The target was a PPC domain-containing protein from Aeropyrum.

Target sequence: MARRLPSSPGRVYAVKIDEGEDVHSVLSSLAEAEDLGFAMVTGIGGMAEATVAFYSPPEATYYTVDVKPPEGRVIEVAAMTGNIVKTSQGYSVHIHVALGVSPGKSISGHLVKGVVKPFMEVFVVELVSGQGTPGTSVFDHREGFKASYKRLE

Starting minibinder sequence: KPTFEDLLRDPERRRLTAELSRATDAAVEAGIVPEYVGGDDPAAKRYREAKSAWFDFLREWRARR

Predicted complex (target, then binder):
Amino acid sequence: MARRLPSSPGRVYAVKIDEGEDVHSVLSSLAEAEDLGFAMVTGIGGMAEATVAFYSPPEATYYTVDVKPPEGRVIEVAAMTGNIVKTSQGYSVHIHVALGVSPGKSISGHLVKGVVKPFMEVFVVELVSGQGTPGTSVFDHREGFKASYKRLE
Amino acid sequence: KPTFEDLLRDPERRRLTAELSRATDAAVEAGIVPEYVGGDDPAAKRYREAKSAWFDFLREWRARR
Repeated sequence: MARRLPSSPGRVYAVKIDEGEDVHSVLSSLAEAEDLGFAMVTGIGGMAEATVAFYSPPEATYYTVDVKPPEGRVIEVAAMTGNIVKTSQGYSVHIHVALGVSPGKSISGHLVKGVVKPFMEVFVVELVSGQGTPGTSVFDHREGFKASYKRLE
Repeated sequence: KPTFEDLLRDPERRRLTAELSRATDAAVEAGIVPEYVGGDDPAAKRYREAKSAWFDFLREWRARR
């Protein structure tokens, strides 16, 4: 079954994230500063390093991969997509990526950590629901999500 | 009124971001999910404390505006 929350676009932000910044840190800061309780996120750019996780339903856990290119090179962020949901704990930023790590080779999955280089170009689009219904009414799993990481190497 | 750019430059935000980054690395090394809200593993506790401190700072910053 599927649930829906009728929503309209609200405020829209174009965000340049500078070299050395952590993607989650900047987006959480924006969400808090502007009280963005429900939003879409999309962007492109580069990263100096990233940690990507893959969920395994049989084990109810994540497997992780650290992506660290040779010095002087960057990870190509061909796609970054996600959302921001206000929970009882804070503004939850949930990001997935498609990362070009070398010619013809990519890694995709849940972004655990991403350090920007040389920059990222990001759009954040607020979702406004009727009567201020929170995003957790449709994404209620964001309140109590639990899993564990396992490193692939 | 402090701006978003003032927040990004705030030394305490930068310090808390760095600690959260270190706690994230330690949690990943221990096989802990970053949004993990329970458990007694030392890496999970460190991560929760770092995350809580960071969100507390952000809430206080917004309340002061």

All structures and binding effects described here were predicted by computation, and none was measured in an experiment.

## Mutant 1: V28W and L58R

The starting binder served as the template, the design on which mutations were made. Its V28, in helix 2, lay against the target's strand residues T64 and Y149, while L58, in helix 3, rested on the target's helical S29 and E32.

With V28W and L58R, predicted affinity fell sharply, and no reliable binding mode emerged. Both replacements were larger and may have crowded their sites. The template was kept.

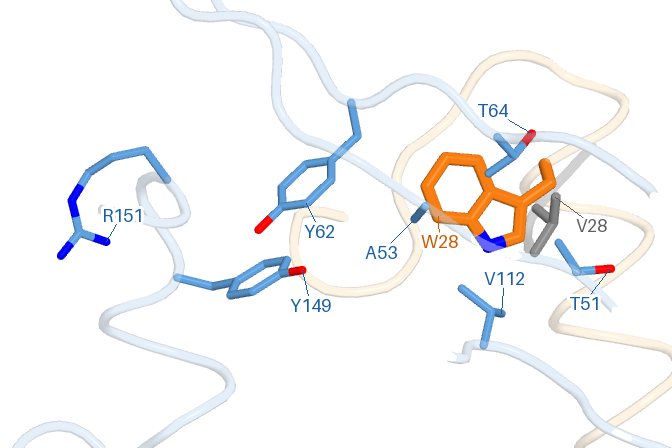
V28W near target T64, Y149 and R151, with the old side chain in gray, the new one in orange and target residues in blue. Dashes in these pictures mark polar contacts in a single prediction; the text follows the consensus of the predictions, so the two can differ.

## Mutant 2: V28I, E35S and L58M

V28I and L58M altered the same packing sites more gently, and E35S shortened a binder loop residue that grazed target S92 and V93.

Predicted affinity was lower, and the placement of the binder was uncertain. The hydrophobic sites may have been sensitive to shape, though the loop mutation could also have been responsible. The template stood.

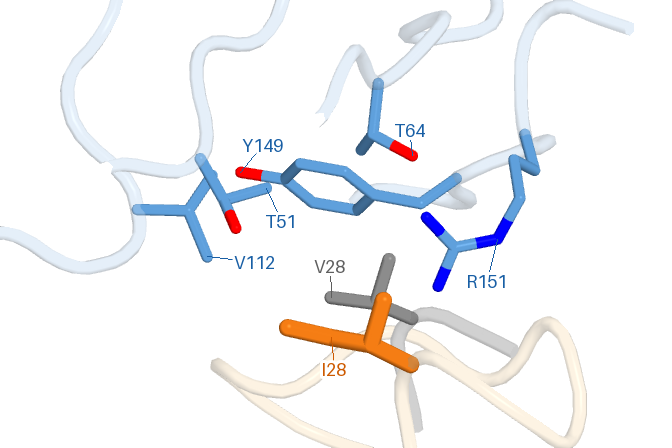
V28I with target T64, V112 and Y149.

## Mutant 3: D25G and E29K

D25G and E29K replaced acids on binder helix 2 that formed salt bridges with target K113 and R151, respectively.

Predicted affinity decreased, with no dependable model of the complex, and the mutant was dropped. Glycine could not form a salt bridge and tends to loosen helices, while lysine would have brought a positive charge toward an arginine.

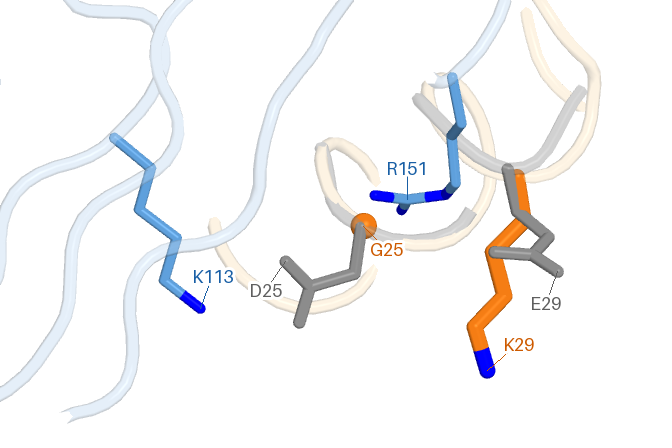
E29K and D25G with target R151 and K113.

## Mutant 4: R13A, E29T and L58M

R13A removed a helix 2 arginine that paired with target E21 and hydrogen-bonded to target S25 and S29. E29T took away the partner of target R151, and L58M changed the residue resting on the target helix.

Predicted affinity was much lower, and the binder could not be placed with confidence. Giving up polar anchors on separate parts of the target was a plausible cause. The template remained.

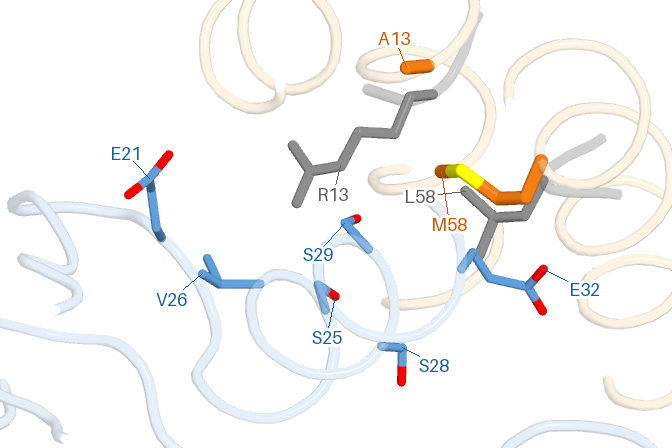
L58M and R13A with target E21, S25, S29 and E32.

## Mutant 5: R13H and V33W

R13H shortened the same arginine. V33W enlarged a residue in the binder loop after helix 2, where valine touched target A147, S148 and Y149.

Predicted affinity fell, and the bound arrangement was doubtful. Histidine may have made a poor partner for the target helix, or the double ring of tryptophan may have been too bulky. Neither was retained.

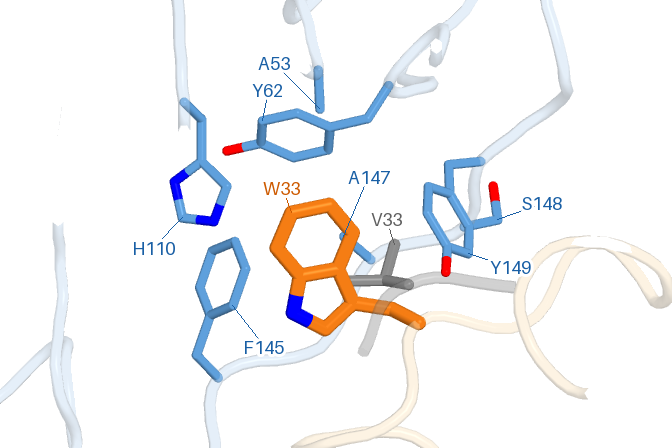
V33W with target Y62, F145, A147 and Y149.

## Mutant 6: V28Y, E29W and L58N

V28Y and E29W put aromatic rings where the binder met target T64, Y149 and R151. L58N made the contact with target S29 and E32 polar.

A large decrease in predicted affinity followed, without a trustworthy pose, so the template was unchanged. Crowding against the strands, a missing salt bridge and reduced hydrophobic packing were all possible causes.

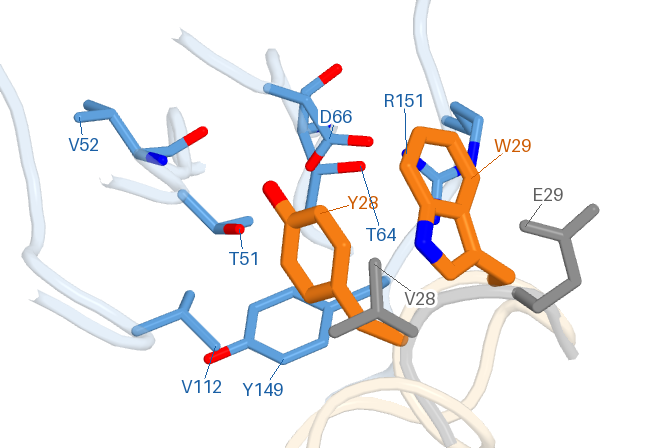
V28Y and E29W, laid onto the template's pose, with target T64, Y149 and R151.

## Mutant 7: F55Y and R62K

Both mutations lay in binder helix 3. F55 leaned on target G90 and Y91. R62 formed salt bridges with target E32 and D35 and a hydrogen bond to the E32 backbone, but also sat near the target's positive K86.

Predicted affinity rose greatly, and this mutant became the template. Y55 preserved the ring packing and added a hydrogen bond to the backbone of target Y91. K62 kept the polar contacts, touched target A33 and no longer lay close to K86. Nearby, binder R59 gained a salt bridge with target E32, although some packing elsewhere loosened. The added bonds and reduced repulsion probably helped, but the contributions of the two mutations could not be separated.

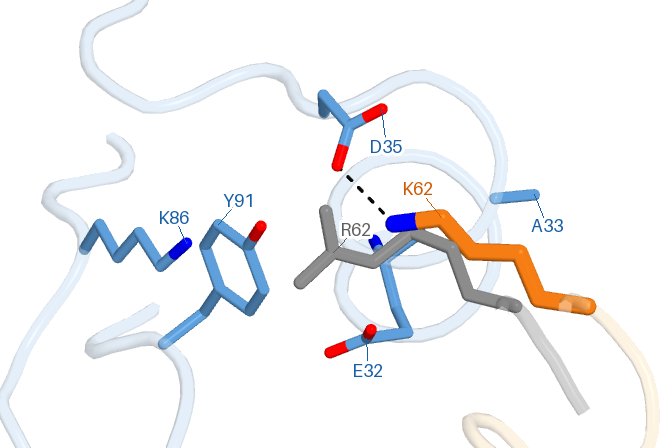
R62K with target E32, A33, D35 and K86.

## Mutant 8: F4H, A27S and E29A

F4H changed the helix 1 ring that covered target S29 and L30. A27S altered a residue at the fringe of target Y149, and E29A removed the acid facing target R151.

Predicted affinity fell steeply, and no convincing complex was obtained. Histidine was probably a poorer neighbor for leucine, and alanine could not pair with arginine. The mutant was set aside.

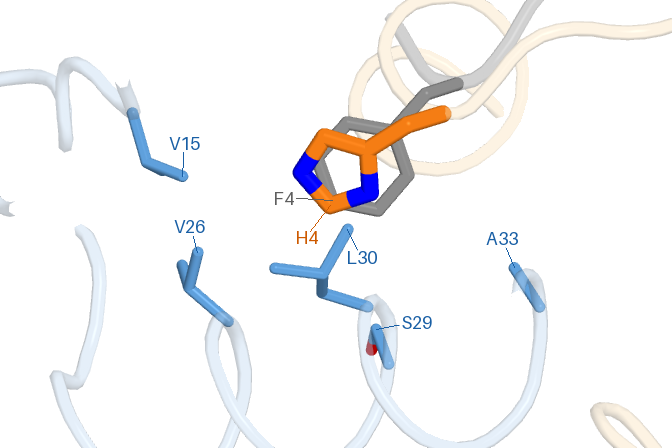
F4H with target V26, S29 and L30.

## Mutant 9: R14K, D25S and R65H

In the template, binder R14 and D25 formed salt bridges with target E21 and K113, and the terminal R65 hydrogen-bonded to the backbone of target A33.

For the triple mutant, predicted affinity was far lower. K14 and H65 made no lasting target contact, and binder S25 offered K113 only a neutral hydrogen bond. The backbone bond between binder G31 and target Y149 also vanished. The shorter side chains apparently could not replace the originals, and the template was retained.

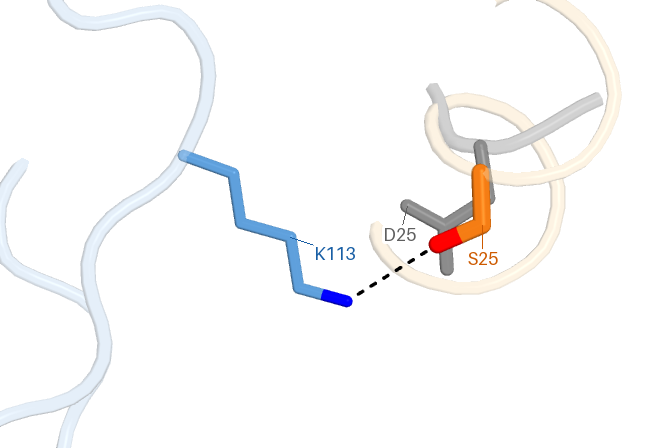
D25S with target K113.

## Mutant 10: L7M, A27V and L58P

L7M and A27V changed binder residues that only brushed the target, the former at S29 and A33 and the latter at Y149. L58P replaced the leucine on target S29 and E32.

Predicted affinity decreased markedly, leaving the pose unresolved and the template in place. Proline was the likeliest culprit, because it lacks the backbone NH that a helix needs and could have bent helix 3.

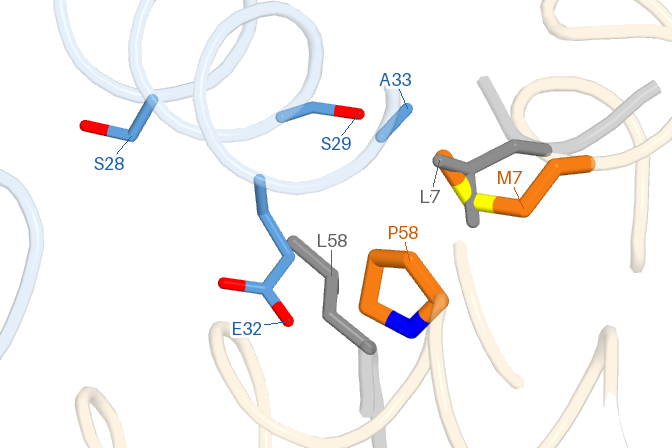
L58P and L7M with target S29, E32 and A33.

## Mutant 11: F4Q, Y36Q and Y55H

These mutations replaced three binder aromatics: F4 on target S29 and L30, the loop residue Y36 on target F145 and A147, and Y55 on target G90 and Y91.

The mutant's predicted affinity was much lower, and it had no well-defined binding mode. Smaller, more polar side chains presumably covered these patches less well. None was carried forward.

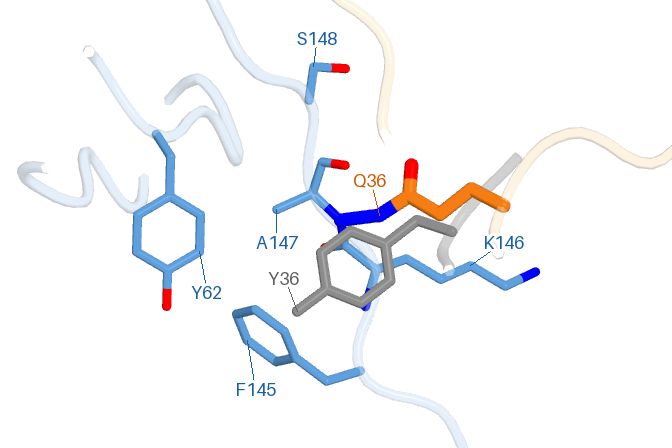
Y36Q with target F145, K146 and A147.

## Mutant 12: E29Y and P34L

E29Y exchanged the acid paired with target R151 for a ring. P34L replaced a binder loop proline in marginal contact with target Y149.

Predicted affinity fell by a wide margin, and the template stayed. Y29 did lie against R151, and L34 against Y149, but binder V33 lost its packing on Y149 and binder Y55 its packing on target Y91. The new surface contacts seemed a poor trade for these and the salt bridge.

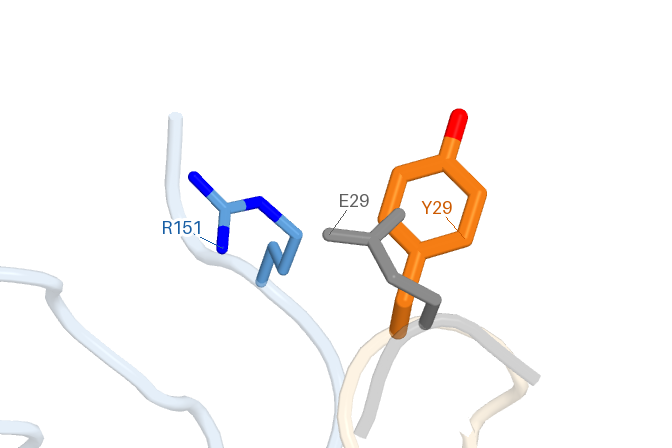
E29Y with target R151.

## Mutant 13: I32Y and L58N

I32Y enlarged a binder loop residue that skimmed target Y149, and L58N again put an amide in place of the leucine on target S29 and E32.

Predicted affinity was substantially lower, with no credible pose, and the mutant was discarded. Asparagine is less hydrophobic than leucine and less suited to helices, although the tyrosine might also have disturbed the loop.

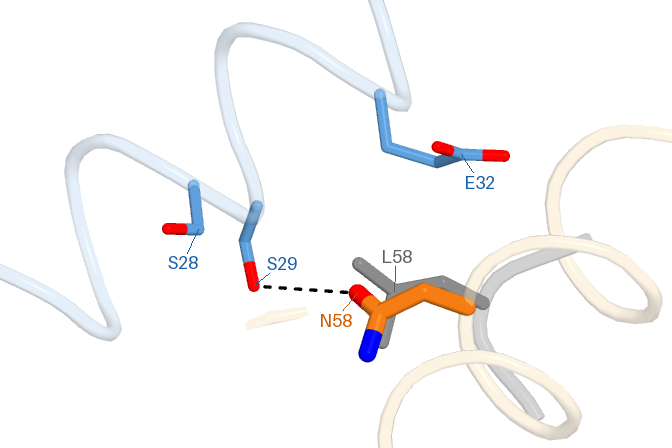
L58N with target S28, S29 and E32.

## Mutant 14: V33F, P34V and W54F

In the binder loop, V33 touched target A147, S148 and Y149, and P34 lay at the edge of Y149. In helix 3, W54 covered target S25, S28 and S29.

Predicted affinity increased, and all three mutations entered the template. F33 reached target Y62 and F145 while still contacting A147 and Y149, and V34 settled against Y149. The smaller F54 retained target S25 and S28, and neighboring binder Y55 gained a hydrogen bond to S28. A phenyl ring plausibly filled the target's aromatic patch better than valine, without the bulk of tryptophan, though it was never tested alone.

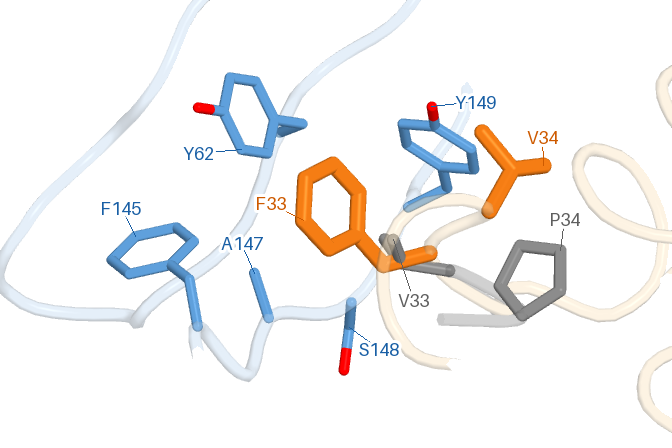
V33F and P34V with target Y62, F145, A147 and Y149.

## Mutant 15: L8M, R13Y and V37P

Binder L8, in helix 1, rested on target V26. R13 held its salt bridge with target E21 and hydrogen bond to target S25, while V37, in the loop, had no persistent target contact.

Predicted affinity was higher, making this the new template. Y13 gave up those polar links but both packed against and hydrogen-bonded to target S29, and binder E35 gained a hydrogen bond to target S92. M8 touched the target only lightly and P37 made no stable contact. Tyrosine may have supplied a fit against the helix that alanine and histidine lacked, and proline may have stiffened the loop.

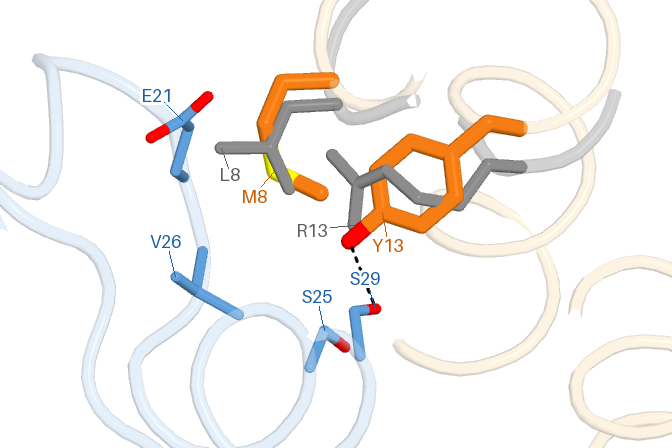
R13Y and L8M with target E21, S25, V26 and S29.

## Mutant 16: L7N, S21V and E29I

L7N changed a binder residue in faint contact with target S29. In helix 2, S21V and E29I replaced the hydrogen-bond partner of target K113 and the salt-bridge partner of target R151.

Predicted affinity decreased, so the template was kept. V21 lay against target D22 and K113, I29 scarcely reached R151, and N7 had no steady partner. Hydrophobic side chains probably could not compensate for polar bonds to these charged residues.

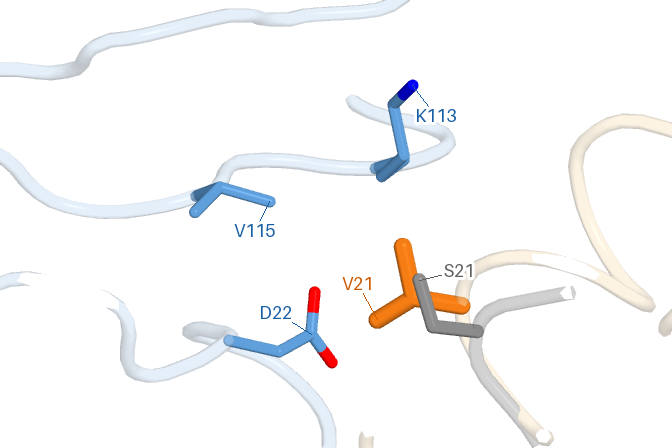
S21V with target D22 and K113.

## Mutant 17: M8I and V34S

M8I altered the binder's light contact with target E21, V26 and S29, and V34S replaced the valine against target Y149.

The pair gave a lower predicted affinity and was not adopted. I8 packed against E21, but S34 only grazed target A147 and Y149. Binder V28 also lost its hold on Y149, and binder Y13 its hold on S29. Reduced cover of the target tyrosine and a shift along the target helix may both have contributed.

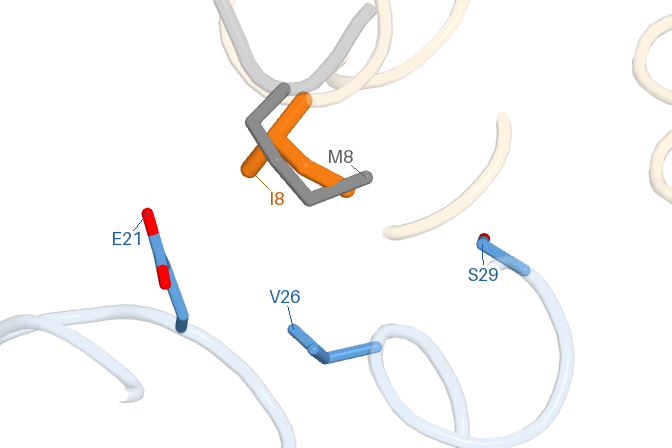
M8I with target E21, V26 and S29.

## Mutant 18: F33N and F54W

F33N replaced the binder ring among target Y62, F145, A147 and Y149. F54W restored tryptophan over target S25 and S28.

Predicted affinity fell, and the template stood. N33 hydrogen-bonded to Y149 and the A147 backbone but no longer reached Y62 or F145, while W54 regained contact with target S29. Since tryptophan had been compatible with a large predicted gain in mutant 7, the lost aromatic packing seemed the likelier cause.

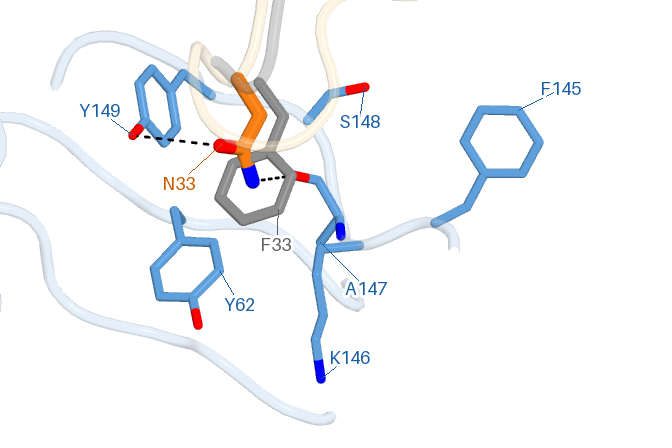
F33N with target Y62, F145, A147 and Y149.

## Mutant 19: L20E and L58G

L20E placed an acid on binder helix 2 where leucine had just reached target S25. L58G removed the side chain resting on target S29 and E32.

Predicted affinity decreased sharply, and the mutant was rejected. E20 formed a hydrogen bond with S25, but G58 hardly touched the target, and binder F54, Y55 and R59 all lost packing contacts. This suggested that leucine had helped seat the whole face of helix 3.

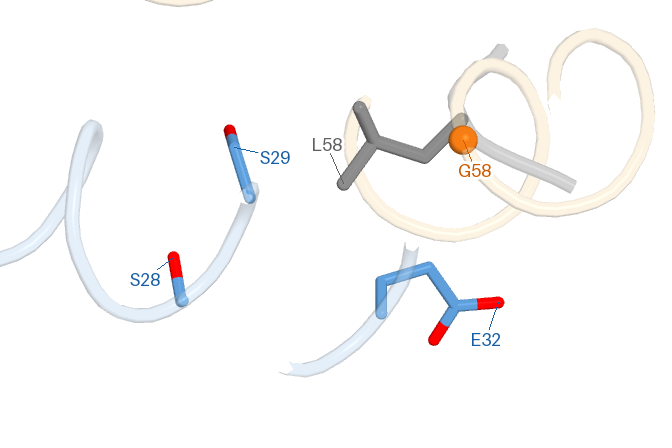
L58G with target S28, S29 and E32.

## What the predictions favored

The best design was mutant 15, which carried L8M, R13Y, V33F, P34V, V37P, W54F, F55Y and R62K. Its interface was modelled with confidence, and its predicted affinity was much higher than that of the starting binder.

Final sequence: KPTFEDLMRDPEYRRLTAELSRATDAAVEAGIFVEYPGGDDPAAKRYREAKSAFYDFLREWKARR

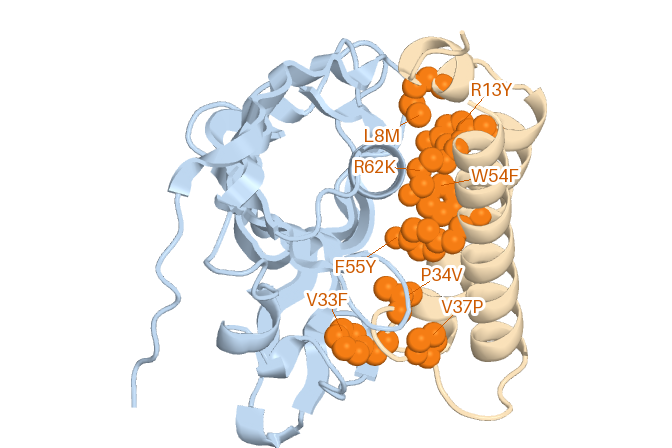
The final complex, with the target in pale blue, the binder in pale orange and side chains that differed from the start as orange spheres.

Because mutations always came in groups, preferences at single positions remained inferences. Along the target helix from S25 to A33, the predictions favored hydrophobic and aromatic cover from binder F4, Y13, F54 and L58, with Y55 adding a ring and a hydroxyl at target Y91. The acidic end of that helix suited the binder's positive R59, K62 and R65.

On the target's strands and adjoining loop, the predictions favored compact valines at binder positions 28 and 34 against Y149, and the rings of F33 and Y36 around F145, with binder G31 bonded to the Y149 backbone. Target K113 and R151 were best matched by the binder's acidic D25 and E29, supported by a hydrogen bond from S21 to K113.

The changes to avoid were enlarging binder V28, replacing L58, removing either of those acids, and trading the interface aromatics for smaller polar residues. Every mutant containing such a change had a lower predicted affinity than its template.